# An antibody Fv against steroid delta-isomerase

The target is a bacterial steroid delta-isomerase. The site comprises a largely hydrophobic helix near its C-terminus, the loop and acidic stretch that follow, a second helix and nearby loops.

Target sequence: MTPAQIVRNWIDRFNASDIEGLAALYAPDAINHQVVTKPLKGRDEIKKLFEVEFGRAKMVCIPEKLHEAGDWAILEWRDPLGLQGCGFFEVKNDLIVFQRGYFDQLTFFRIQGIPVPEEYLKS

Starting design: VH: EVQLVESGGGLVQPGGSLRLSCAASGFTIDDYAIHWVRQAPGKGLEWVGWIFLLIDRTDYADSVKGRFTISADTSKNTAYLQMNSLRAEDTAVYYCARGEYGIAYWGQGTLVTVSS VL: DIQMTQSPSSLSASVGDRVTITCRASQDVDDWLAWYQQKPGKAPKLLIYSATSLQSGVPSRFSGSGSGTDFTLTISSLQPEDFATYYCQQNSGKSITFGQGTKVEIK

All structures here are predicted, and every effect on binding is a computer model's judgment of the interface, not a measurement. Numbering is sequential along each chain. Antibody residues are marked VH or VL, and unmarked residues are the target's.

## The central helix and the Glu53–Arg56 edge

VH Arg57 forms a salt bridge with Glu119, while VH Tyr101 lies against Leu81, Arg110 and Ile111. What happens with VH R57N and Y101W? Predicted affinity holds steady, and the starting design remains the parent sequence. Asparagine hydrogen-bonds to Glu119, and tryptophan keeps the tyrosine's bonds to the target backbone while covering Thr107, Arg110 and Ile111. Each seems an adequate substitute.

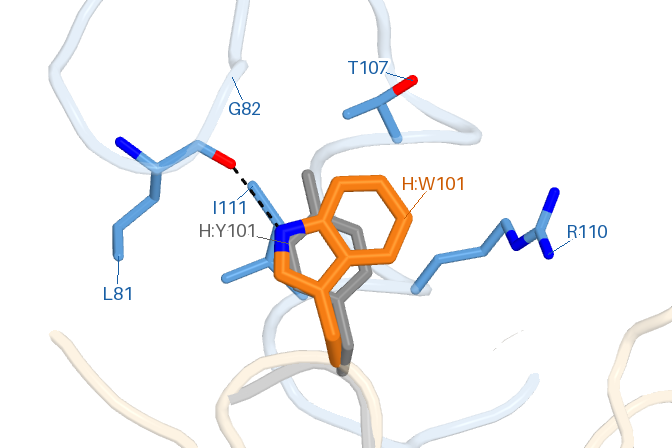
VH Y101W beside Leu81, Arg110 and Ile111, with the old side chain gray, the new one orange and target residues blue. Each close-up shows one of several predicted models, with close polar atoms joined by dashes; a bond that most other predictions lack is treated as absent in the text.

VL Asn91 hydrogen-bonds to the backbone of Gly113. How does VL N91F fare? The modelled interface is about as good, and the swap is dropped. The ring meets Arg110, Gly113 and Ile114, perhaps making up for the lost bond.

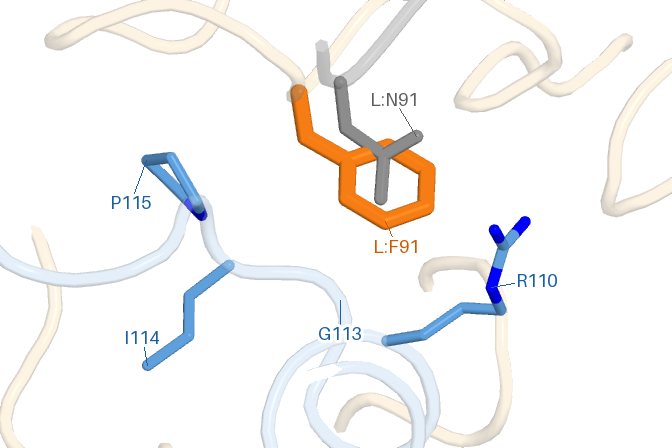
VL N91F near Arg110, Gly113 and Ile114.

VH Thr28 rests on Arg56, and VH Asp31 sits near Glu53, bonding through its backbone to Gln112. What of VH T28S with D31S? Predicted affinity rises, and this mutant becomes the parent sequence. VH Ser28 hydrogen-bonds to Arg56, and VH Ser31 to Glu53. Relief of repulsion between two acids is a plausible reason, though neither swap is tested alone.

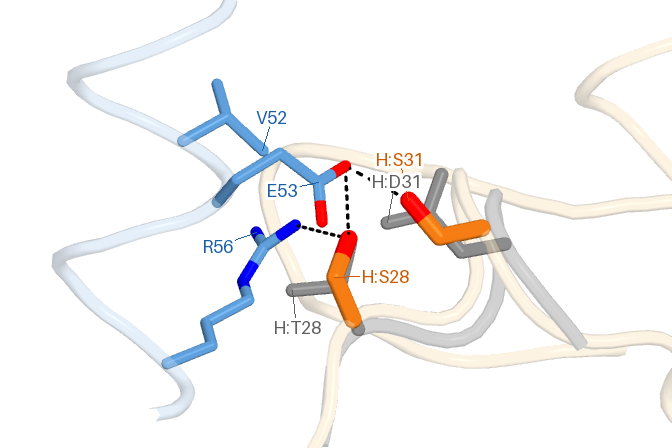
VH T28S and D31S facing Val52, Glu53 and Arg56.

VH Phe52 touches Phe108, Phe109, Gln112 and Ile114, and VH Tyr101 covers Arg110 and Ile111. What follows from VH F52L with Y101L? The modelled interface deteriorates, so the pair is set aside. VH Leu52 retains Phe108 and Gln112, while VH Leu101 keeps only Ile111. Either lost ring could be responsible on this evidence.

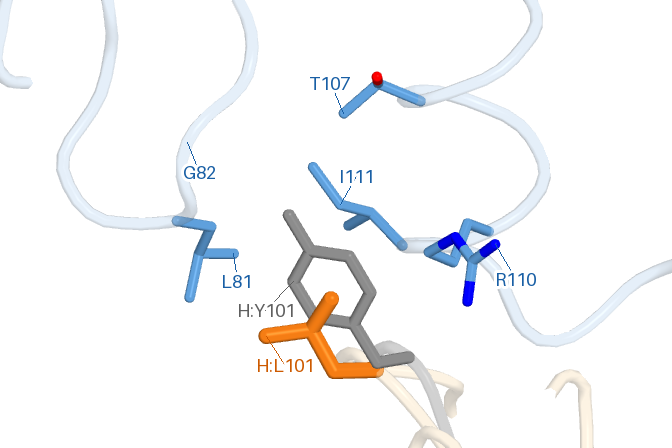
VH Y101L beside Leu81, Arg110 and Ile111.

## The Gly113–Pro115 loop and its surroundings

VL Asn91 bonds to Gly113, and VL Ile96 leans on Pro115. How do VL N91L and I96E compare? By the model, binding is about equally likely, and the parent sequence stands. Both new side chains touch the same partners, though the Gly113 bond and the salt bridge from VL Lys94 to Glu118 disappear. This patch appears tolerant.

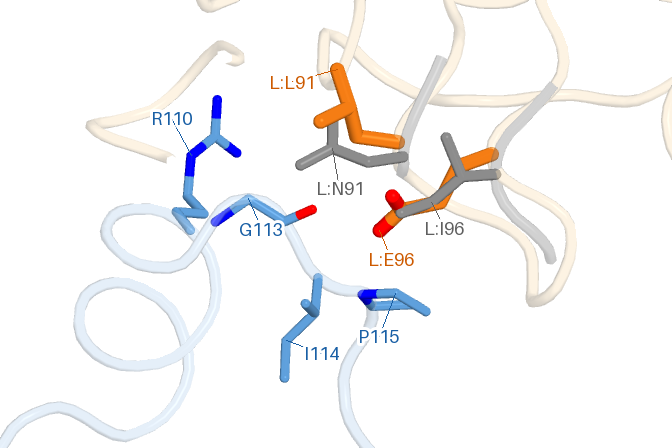
VL N91L and I96E around Gly113 and Pro115.

VH Asp30 pairs with Arg56, while VH Tyr32 only grazes Leu81 and Gln112. What do VH D30E and Y32F do? Predicted affinity is essentially unchanged, and neither is kept. Glutamate preserves the salt bridge and phenylalanine settles against Leu81, so the chemistry is probably too similar to matter.

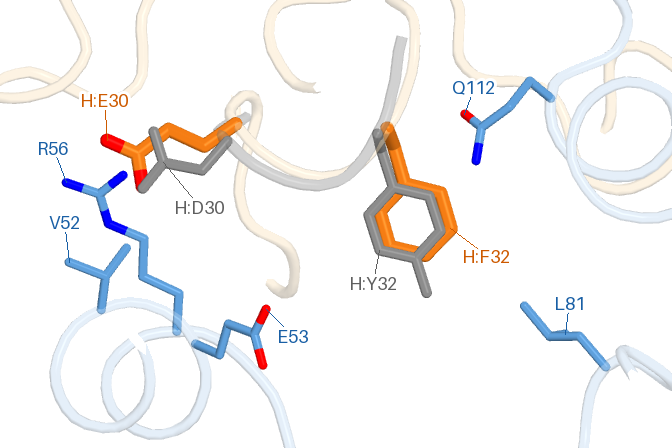
VH D30E and Y32F with Arg56, Leu81 and Gln112.

VH Phe52 sits among Phe108, Phe109, Gln112 and Ile114, whereas VL Ser92 hardly reaches Pro115. What comes of VH F52P with VL S92A? Predicted affinity falls sharply, and the mutant is discarded. Proline touches only Ile114, and alanine remains peripheral. The likelier cause is proline, which leaves Phe108 and Gln112 without this partner and may constrain the loop's backbone, but its effect is not isolated.

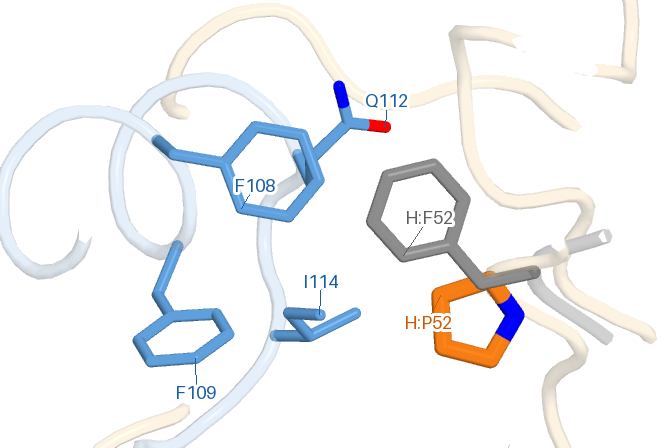
VH F52P among Phe108, Phe109, Gln112 and Ile114.

VH Tyr101 spans Arg110 and Ile111 and bonds to Leu81, and VL Asn91 bonds to Gly113. Where does VH Y101L with VL N91L lead? This mutant is less likely to bind, by the model, and is not adopted. Both leucines make packing contacts, but both of those hydrogen bonds are gone. Since VL N91L was tolerated earlier, suspicion falls on losing the ring at VH 101.

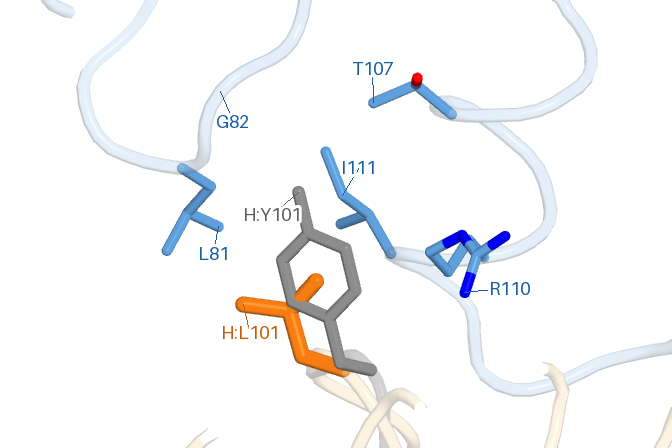
VH Y101L with Leu81, Thr107, Arg110 and Ile111.

VH Ser28 hydrogen-bonds to Arg56, and VL Ile96 contacts Pro115. What about VH S28T with VL I96G? The modelled interface deteriorates, leaving the parent sequence in place. Threonine touches Arg56 without the bond, and glycine makes no lasting contact. Either loss might account for the result.

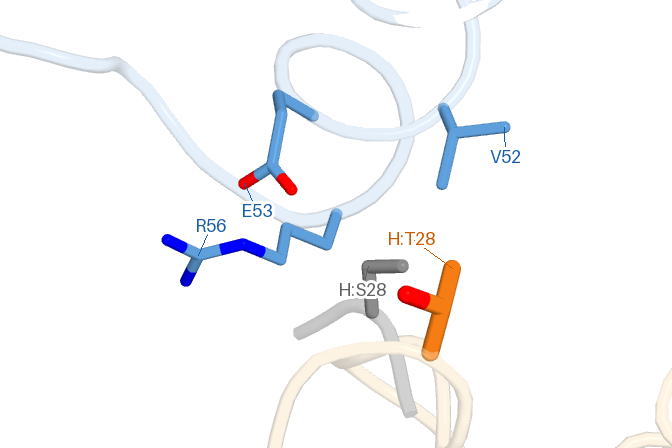
VH S28T next to Val52, Glu53 and Arg56.

## Phe108, Arg110 and the acidic stretch

Consider again VH Phe52, against Phe108, Phe109, Gln112 and Ile114. What does VH F52L do alone? Predicted affinity rises, and the swap enters the parent sequence. Leucine keeps Phe108 and Gln112, while VH Leu54 gains Val36 and VL Trp32 gains Leu106. A smaller hydrophobe may let its neighbours settle, although the contacts do not clearly explain the gain. The earlier decline with this swap now points to VH Y101L.

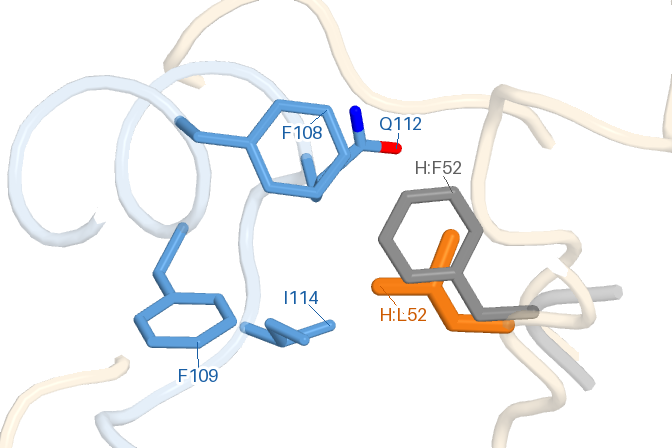
VH F52L among Phe108, Phe109, Gln112 and Ile114.

VL Trp32 lies across Leu106, Arg110, Pro115 and Val116. How does the design respond to VL W32V? It is about as likely to bind, by the model, and tryptophan stays. Valine merely brushes Arg110, while VH Ile55 picks up Phe109. The contacts leave unclear why so much lost packing costs so little.

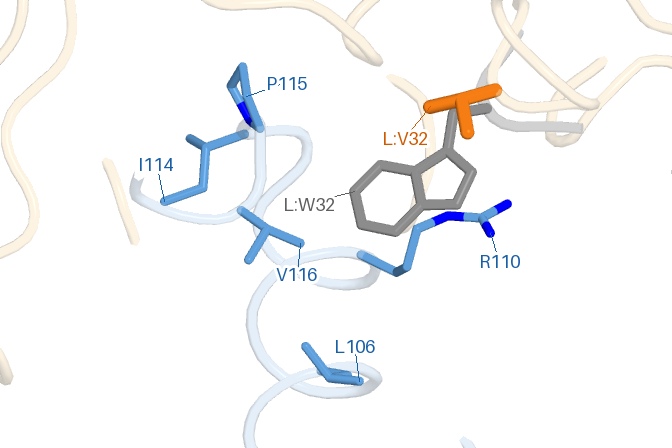
VL W32V near Leu106, Arg110, Pro115 and Val116.

VH Arg57 and VL Lys94 form salt bridges with Glu119 and Glu118, respectively. What is the effect of VH R57I with VL K94Y? Predicted affinity stays level, and the parent sequence is retained. Isoleucine meets Pro117, Glu119 and Tyr120, and tyrosine meets Glu118 and Leu121. Packing may compensate for the charge pairs, which often contribute little when exposed to water.

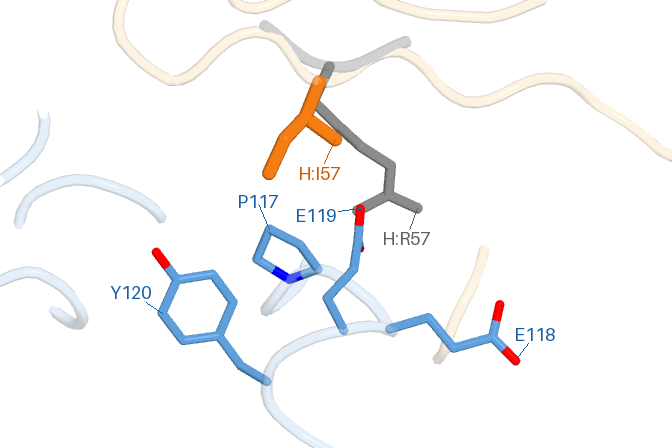
VH R57I alongside Pro117, Glu119 and Tyr120.

## The Leu49–Val52 patch and the Leu81 loop

VH Asp30 pairs with Arg56 but also lies near acidic Glu53, and VH Gly99 scarcely meets Ile111 and Gln112. What happens with VH D30Y and G99A? The modelled interface improves, and both swaps are carried forward. Tyrosine gives up the salt bridge and lies on Leu49 and Val52, while alanine fits against Gln112. Added nonpolar packing and reduced repulsion may both help, but the swaps' shares cannot be separated.

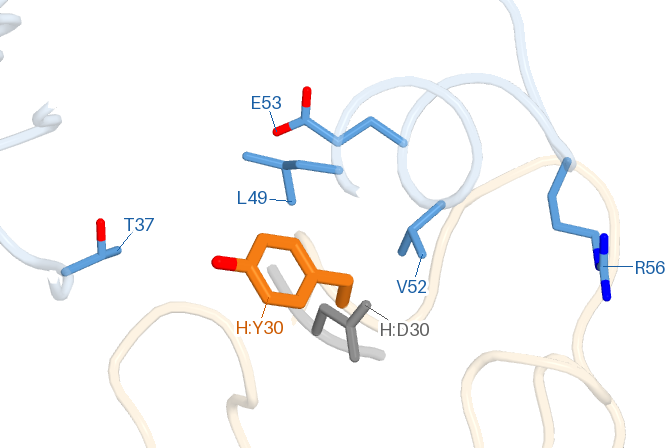
VH D30Y by Leu49, Val52, Glu53 and Arg56.

VH Tyr101 bonds to the Leu81 backbone, and VL Lys94 pairs with Glu118. How do VH Y101F and VL K94S fare? Predicted affinity is much the same, so neither is taken up. Both polar interactions vanish, yet phenylalanine still covers Arg110 and Ile111. With tryptophan also tolerated and both leucine mutants disfavored, the ring seems to matter more than the hydroxyl.

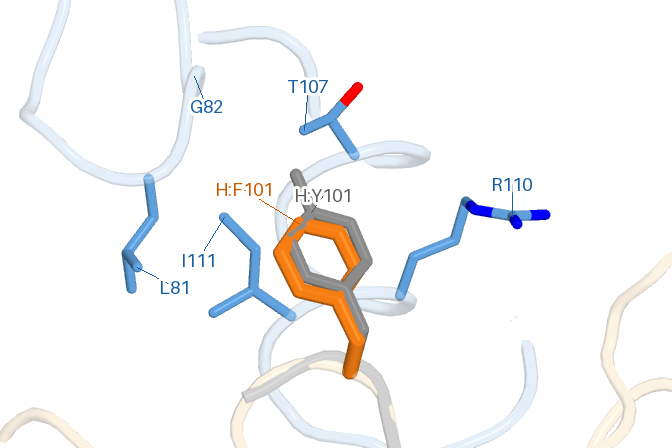
VH Y101F beside Leu81, Arg110 and Ile111.

VH Tyr32 skims Leu81, Ile111 and Gln112, and VH Leu54 touches Thr37 and Phe108. What do VH Y32F and L54I bring? The modelled interface holds its level, and the parent sequence stays. Phenylalanine rests on Leu81, while isoleucine keeps Phe108 but loses Thr37. These modest changes may cancel, or each may matter little.

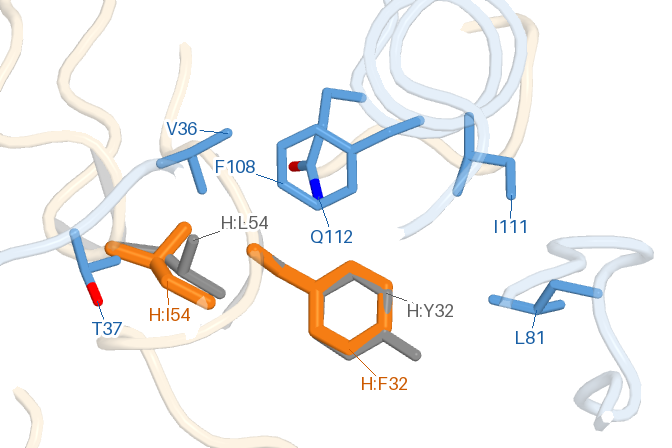
VH L54I and Y32F with Thr37, Leu81 and Phe108.

## The whole interface

The best design carries VH T28S, D30Y, D31S, F52L and G99A, with VL unchanged. By the model, it is far more likely to bind than the start, and its interface is predicted with confidence.

Final design: VH: EVQLVESGGGLVQPGGSLRLSCAASGFSIYSYAIHWVRQAPGKGLEWVGWILLLIDRTDYADSVKGRFTISADTSKNTAYLQMNSLRAEDTAVYYCARAEYGIAYWGQGTLVTVSS VL: DIQMTQSPSSLSASVGDRVTITCRASQDVDDWLAWYQQKPGKAPKLLIYSATSLQSGVPSRFSGSGSGTDFTLTISSLQPEDFATYYCQQNSGKSITFGQGTKVEIK

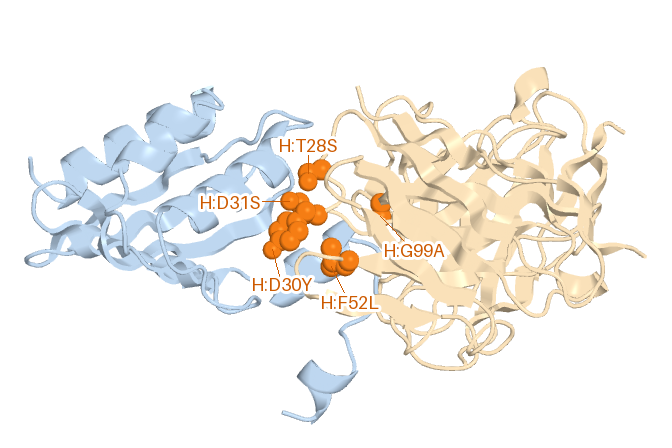
The final complex, with the target pale blue, the binder pale orange and side chains that differ from the start as orange spheres.

What does this target want from a binder? The predictions favor a grip on the stretch from Phe108 to Pro115, with an aromatic ring at VH 101 over Arg110 and Ile111, leucine at VH 52 and a branched hydrophobe at VH 54 against Phe108. Hydrogen bonds from VH Ala33 and VH His35 to Gln112, and a salt bridge from VL Asp31 to Arg110, support this core in the model, though those positions are untested.

Near Glu53, the predictions favor uncharged side chains: serines together at VH 28 and 31, and tyrosine at VH 30 reaching Leu49 and Val52, accompanied by alanine at VH 99 against Gln112. The salt bridges to Glu118 and Glu119 appear replaceable. Judging from paired swaps, the choices to avoid are proline at VH 52, leucine at VH 101, and glycine at VL 96 combined with threonine at VH 28.